# Tuning a minibinder against a bacterial DUF2147 domain-containing protein

The site on this bacterial DUF2147 domain-containing protein posed a problem of mixed chemistry. Its strands and loops presented positive charges and polar backbone groups alongside hydrophobic side chains, so a binder had to cover nonpolar surface without leaving buried polar groups unpaired. All structures and binding outcomes described here were computed, and none rested on experimental measurement.

Target sequence: MIKNVLTLTLTLSAGLLSLAAHAQMSPVGLWRSIDDATQQPKAEIRITPKAGGGLSGVVERSLATTPSPEPNCTLCTDDRKGQPKIGMEIIRGGQQSDGKAVWEGGKILDPENGKNYSLRLTPIDGGKKLEVRGFIGAPLLGRTQTWIRVQ

Starting binder sequence: MKEFKSLDEETFEKVFDWFKEFMKLAEKEGLNPEEYLKDDLEFFKSILEEKDDDYNEDDFEEFVKNVFSD

Structure prediction before any mutation:
Amino acid sequence: MIKNVLTLTLTLSAGLLSLAAHAQMSPVGLWRSIDDATQQPKAEIRITPKAGGGLSGVVERSLATTPSPEPNCTLCTDDRKGQPKIGMEIIRGGQQSDGKAVWEGGKILDPENGKNYSLRLTPIDGGKKLEVRGFIGAPLLGRTQTWIRVQ
Amino acid sequence: MKEFKSLDEETFEKVFDWFKEFMKLAEKEGLNPEEYLKDDLEFFKSILEEKDDDYNEDDFEEFVKNVFSD
């Protein structure tokens, strides 16, 4: 009698884990970026879905070992001008391409230079990593970083 | 303005418009536009040097001049 209740509980737990695994092929989550020059963790960025579609990515904290000499985005030109870099929404928009694990049409801001780049996001390695490609004009003229999933 | 043979017309226009936008941004913010765009122009130049069999430095210099002209 008691054993039937335990079996049902285990089945439900397995089902929930399976759903969480499928959600991992998404840009949504907490990500760690790596500074290419220093090979050190740079920041943690939280990507969430927005109401009405698209993505929002916020710098949750800095992981740099040396504090930034300029904590505010003085080179930003929109609503983010002069705002703190920590807590800033740096990713805006983006839609999943039809039937693909690729998100396109968004923008990524570099708070160090105030420039907005076109953005392509591609979850890879079973969702453990995110290819973050910022580009000018067309994807050919871009830079790709790989972010590591934290959550 | 002379297009680069490795870029189709649409790609060239998007790249030119991107540089033009940020040139105007630099002026608006009182920054030196050439210093502000230096790394991006060098990156674009490196792409052309790798991919454009007919790359000509005079054509790149003309592109840069047009970015900074009104």

The binder had 70 residues, and all higher residue numbers below belong to the target. Each candidate carried one mutation of the incumbent, the best design so far, and was compared with it.

## Helix 1 and its flanking loops

S6L replaced binder Ser6, a loop residue with no consistent target contact. The mutation was predicted to make binding much weaker. The candidate could not be placed reliably on the target, a result the contacts did not explain.

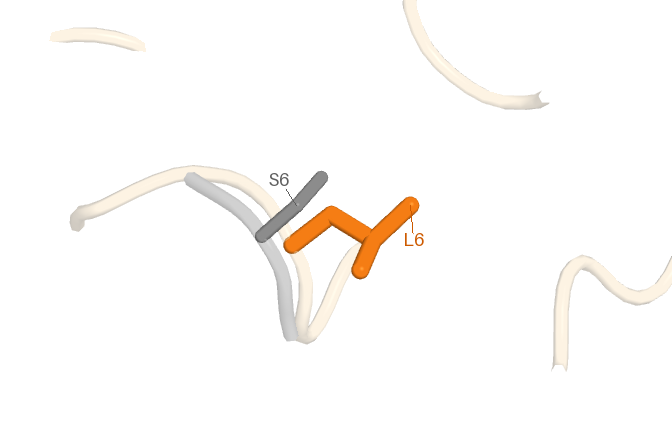
S6L overlaid on the incumbent's pose, with the old side chain gray and the new one orange; target residues, blue in other close-ups, are too distant to appear. These views use one predicted model apiece and draw its polar contacts as dashes; the text goes by what most predictions agree on, which may be fewer bonds.

E29G removed the helix 1 side chain that lay against target Thr77 and formed a salt bridge with Lys81. Computed affinity fell far below the incumbent's. No dependable bound arrangement emerged, plausibly because glycine gave up the charge pair and also made the helix less stable.

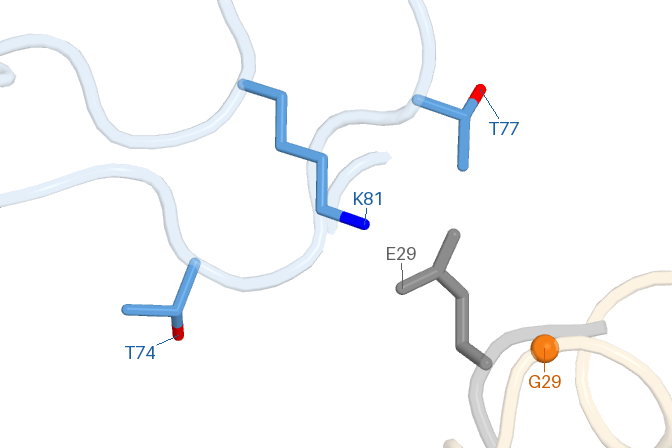
E29G overlaid on the incumbent's pose, with target Thr74, Thr77 and Lys81.

T11R put arginine in helix 1 where threonine had only grazed target Ala138. This candidate lost by a wide margin in predicted binding. Its position on the target was uncertain; a long, positive side chain may have been hard to accommodate beside this loop.

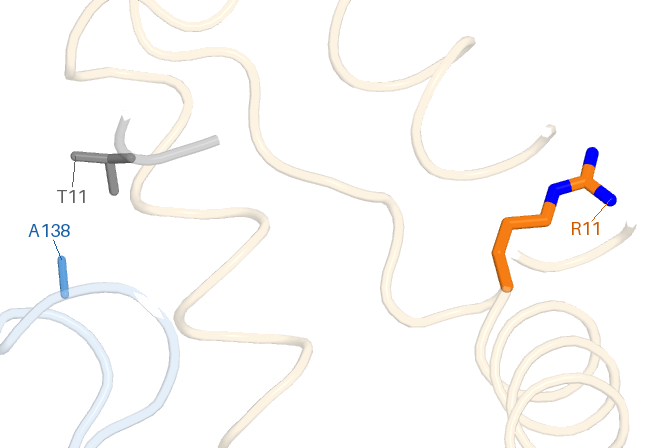
T11R overlaid on the incumbent's pose, near target Ala138.

E29Q exchanged the glutamate touching target Thr77 and Lys81 for its neutral amide. The mutation made modelled binding much weaker. Again no reliable complex resulted. Since glutamine has a similar size and suits a helix, loss of the negative charge was the simplest explanation covering both mutations at this position.

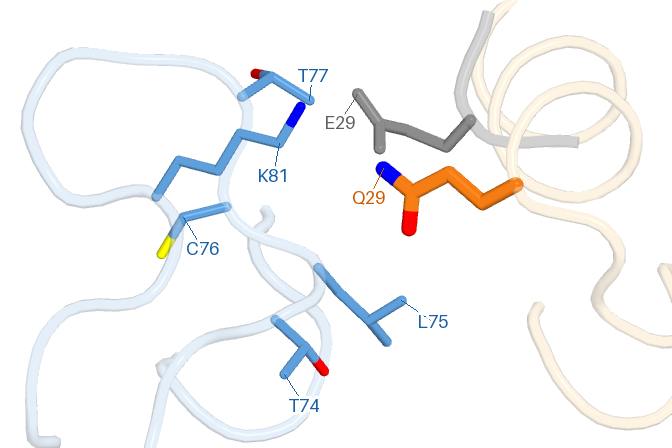
E29Q with target residues Thr74 through Thr77 and Lys81.

L31G removed the leucine, in the loop after helix 1, that rested on target Leu75. Predicted affinity declined steeply. The binding mode was unresolved, perhaps because glycine both lost a hydrophobic contact and loosened the loop.

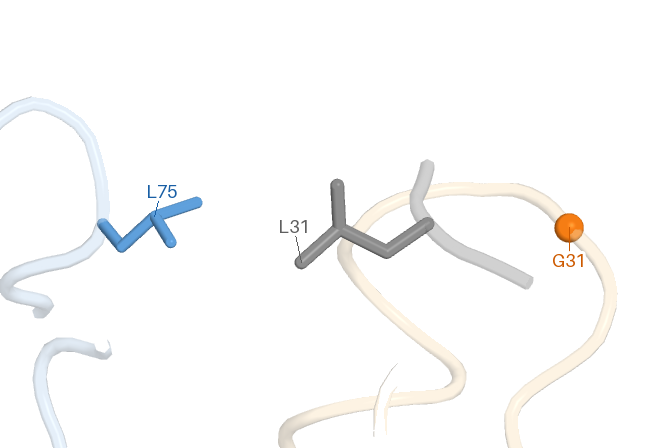
L31G overlaid on the incumbent's pose, beside target Leu75.

## Helix 2 opposite target Lys115

D40Q replaced the helix 2 aspartate that formed a salt bridge with target Lys115. In predicted binding, the candidate lost heavily to the incumbent. It had no well-defined placement. Glutamine can form hydrogen bonds but cannot balance lysine's charge, which suggested that the ion pair mattered.

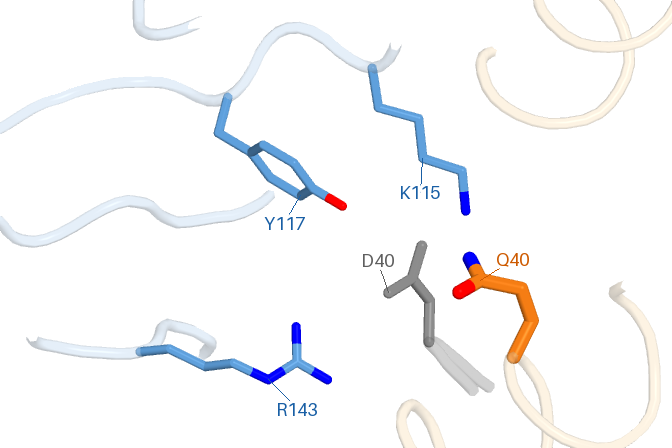
D40Q overlaid on the incumbent's pose, with target Lys115, Tyr117 and Arg143.

## Aliphatic contacts with the target's loops

V15Q introduced an amide in helix 1 where valine had packed against target Leu141. Binding was predicted to become much weaker. No trustworthy complex was obtained, and the likely cost was placing a polar group against a surface that offered it little hydrogen bonding.

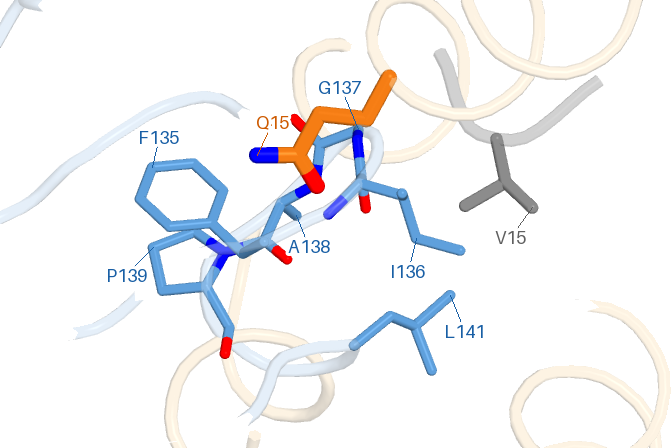
V15Q overlaid on the incumbent's pose, with target Phe135 through Pro139 and Leu141.

L31V shortened the binder's loop contact with target Leu75 while keeping it hydrophobic. Computed affinity dropped far below the incumbent's. As with glycine, the bound orientation was uncertain, suggesting that this position needed leucine's reach or shape as well as its nonpolar character.

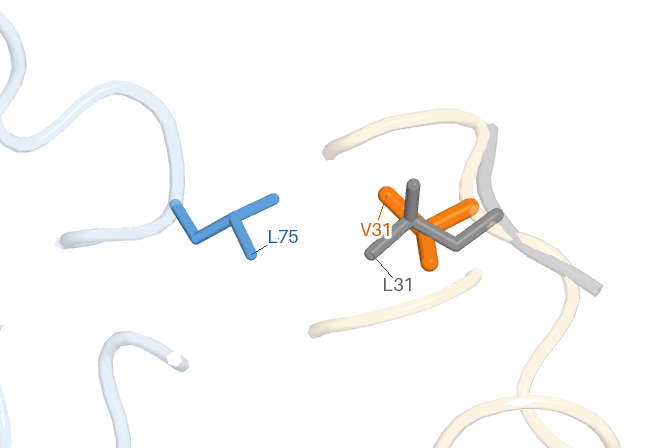
L31V overlaid on the incumbent's pose, beside target Leu75.

L25V made the same substitution in helix 1, where leucine had rested against target Thr77. This candidate won by a wide margin in predicted binding and became the incumbent. Val25 still touched Thr77. Its compact side chain may have fitted that loop more comfortably, although the unchanged partner did not explain so large a gain.

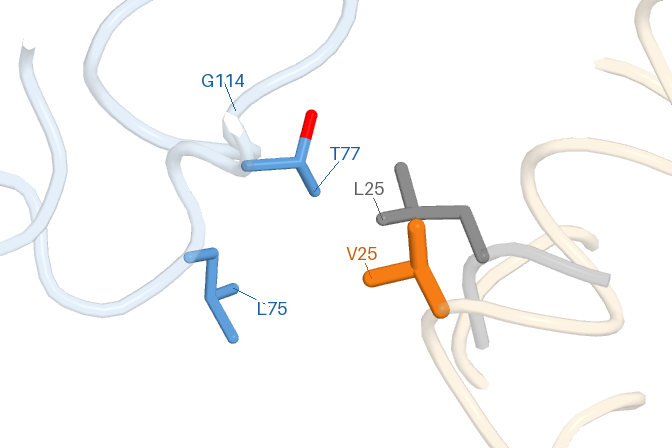
L25V with target Leu75, Thr77 and Gly114.

## Along helix 1 and at the C-terminus

E10N, made in the design carrying Val25, neutralized a helix 1 glutamate that had no persistent target contact. The mutation was predicted to make binding weaker. Asn10 found no steady partner either, but binder Lys28 now sat near target Lys81. Repulsion between those positive charges may have contributed, though its link to the mutation was unclear.

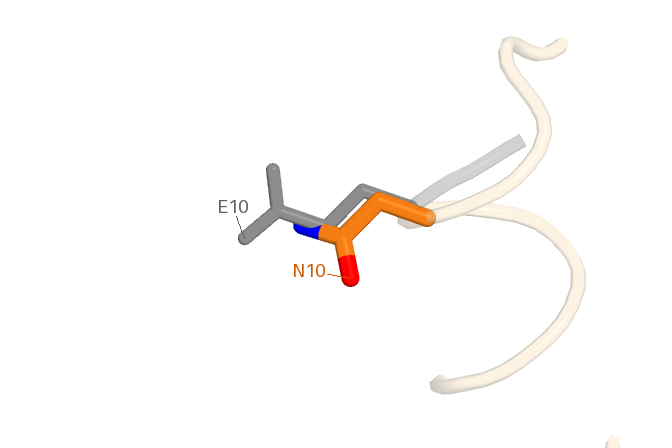
E10N, with no target residue near enough to be drawn.

F22Q replaced a helix 1 aromatic ring that lay against target Lys115. Computed affinity showed no appreciable departure from that of the incumbent, which was retained. Gln22 only brushed the lysine, so the ring's packing apparently added little, or glutamine compensated in some other way.

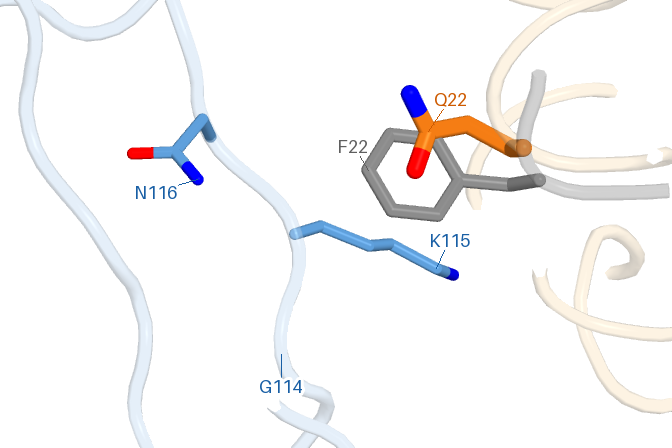
F22Q with target Gly114, Lys115 and Asn116.

D70N removed the side-chain charge from the binder's C-terminal residue, which had no lasting contact with the target. The candidate came out ahead in predicted binding and became the incumbent, carrying both L25V and D70N. Asn70 likewise had no steady partner. An effect of overall charge was possible, but the contacts offered no explanation.

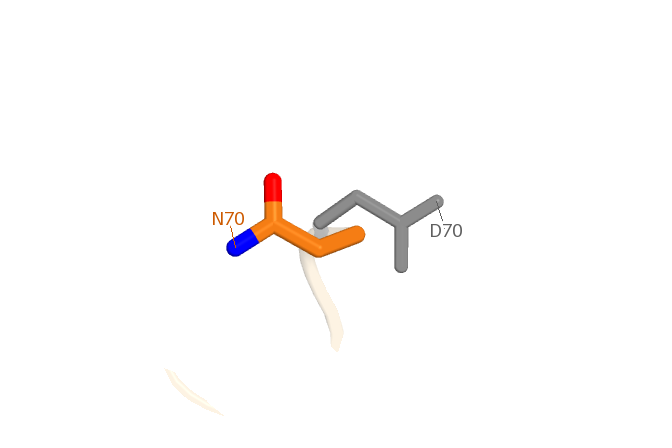
D70N, with no target residue near enough to be drawn.

## Contacts around the target's strands

D40Y substituted tyrosine for the helix 2 aspartate, which in this incumbent both paired with target Lys115 and hydrogen-bonded to Tyr117. The mutation made predicted binding much weaker. No reliable binding mode remained. As with glutamine, the missing charge was the probable cause, and the bulky ring may have added crowding.

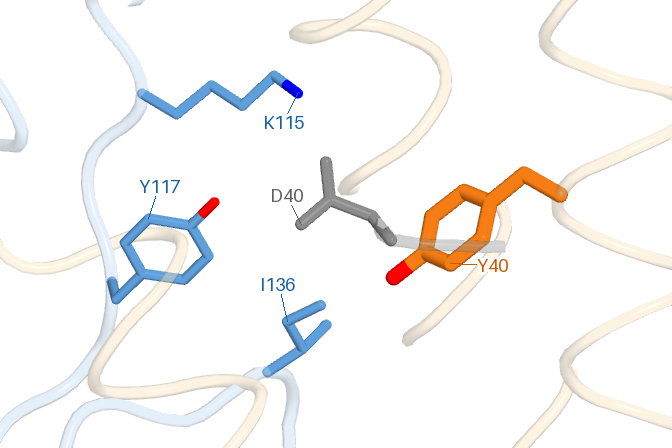
D40Y overlaid on the incumbent's pose, with target Lys115, Tyr117 and Ile136.

Y36F removed the hydroxyl from binder Tyr36 in helix 2. That residue had hydrogen-bonded to the backbone of target Asn113, packed against Asn113 and Lys115, and bonded to Lys115 through its own backbone. Modelled affinity declined sharply. Phe36 kept the Lys115 interactions but lost those with Asn113, implying that the hydroxyl secured the ring to this target loop.

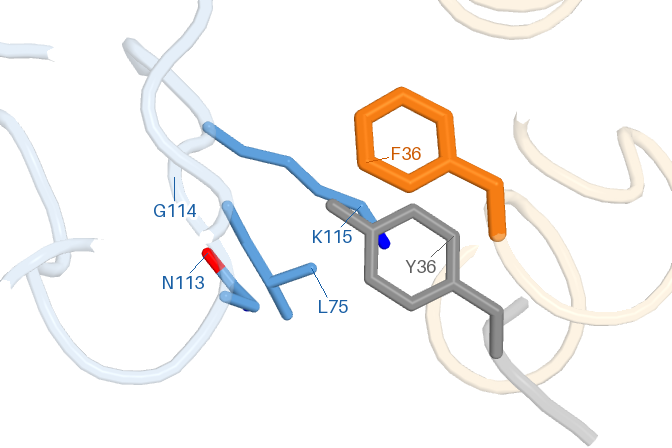
Y36F with target Leu75, Asn113, Gly114 and Lys115.

W18M replaced the helix 1 tryptophan that spanned target Lys115, Tyr117 and Ile136 and hydrogen-bonded to the Asn116 backbone. The candidate lost heavily in predicted binding. Met18 reached only Tyr117 and Ile136. Elsewhere, binder Phe22 gained packing with Tyr117, and Asp40 with Tyr117 and Ile136, while Ile47 lost touch with target Leu141. These shifts apparently could not replace the indole's broad face and hydrogen-bond donor.

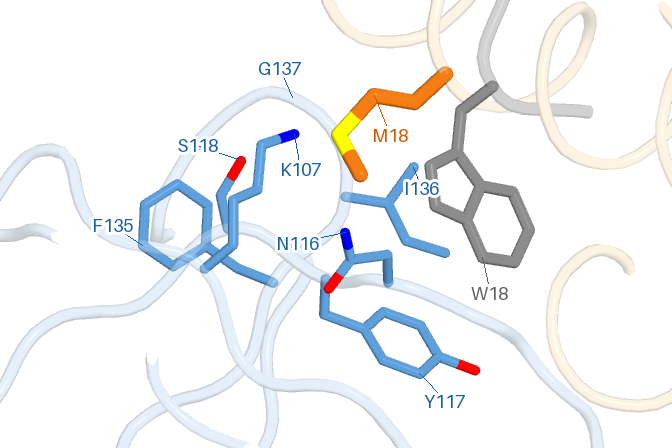
W18M among target residues including Asn116, Tyr117 and Ile136.

F44W enlarged the helix 2 ring that sat against target Leu141. Binding was expected to be much weaker. The candidate could not be positioned with confidence, possibly because the indole was too large for the space that phenylalanine had filled.

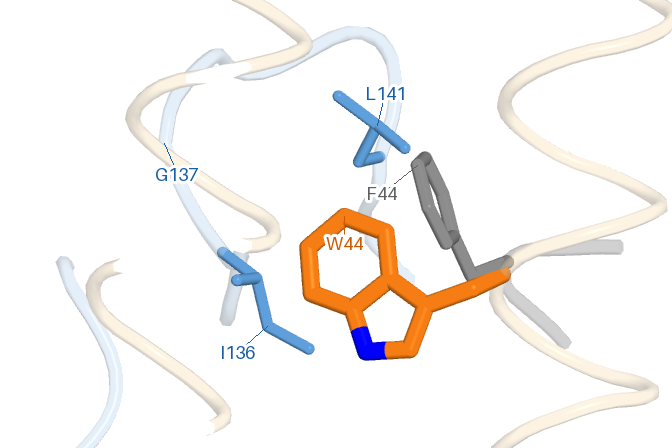
F44W overlaid on the incumbent's pose, with target Ile136, Gly137 and Leu141.

D40R reversed the charge of the binder residue that engaged target Lys115 and Tyr117. Predicted affinity fell far below the incumbent's. The complex was again unresolved. Arginine probably repelled Lys115, but the feature it shared with glutamine and tyrosine was the absence of a carboxylate.

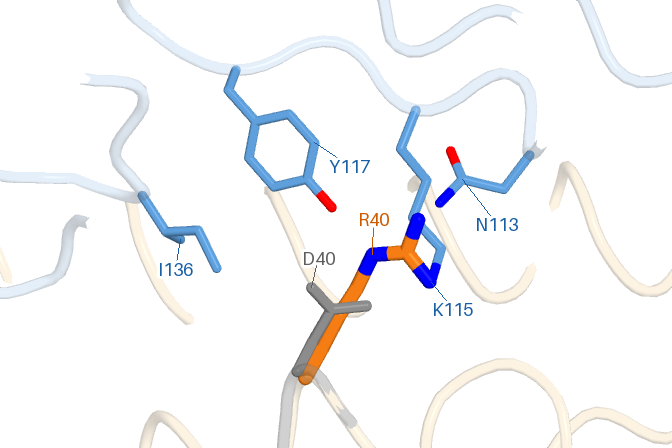
D40R overlaid on the incumbent's pose, with target Asn113, Lys115, Tyr117 and Ile136.

## The assembled interface

The best design overall combined L25V and D70N. Its predicted binding was far better than the starting design's, and its interface was modelled with confidence.

Final binder sequence: MKEFKSLDEETFEKVFDWFKEFMKVAEKEGLNPEEYLKDDLEFFKSILEEKDDDYNEDDFEEFVKNVFSN

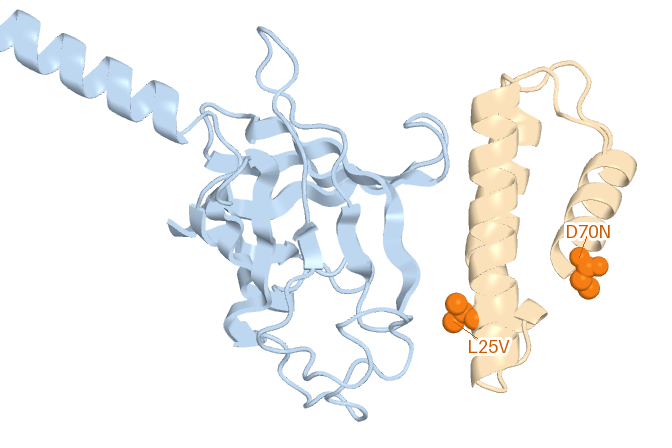
The final complex, with the target pale blue, the binder pale orange and the side chains changed by L25V and D70N as orange spheres.

The predictions favored a binder that met the target's lysines with acids: Glu29 opposite Lys81, and Asp40 opposite Lys115 and Tyr117. They also favored aromatic residues able to hydrogen-bond to the target's backbone, namely Trp18 at Asn116 and Tyr36 at Asn113. Binder Phe22 appeared less demanding, since it tolerated glutamine.

At the nonpolar contacts, the preferred size depended on position: compact Val25 against target Thr77, but the longer Leu31 against Leu75. Binder Val15 met target Ile136 in the final model, while Phe43, Phe44 and Ile47 gathered around Leu141, although positions 43 and 47 were never varied. Away from the interface, the predictions preferred Asn70, Ser6 and Glu10 to the alternatives tried, for uncertain reasons.

On this computed evidence, the changes to avoid were removing either paired acid, stripping the hydrogen-bond donors from positions 18 and 36, shortening Leu31, making position 15 polar, enlarging Phe44 and placing arginine at position 11.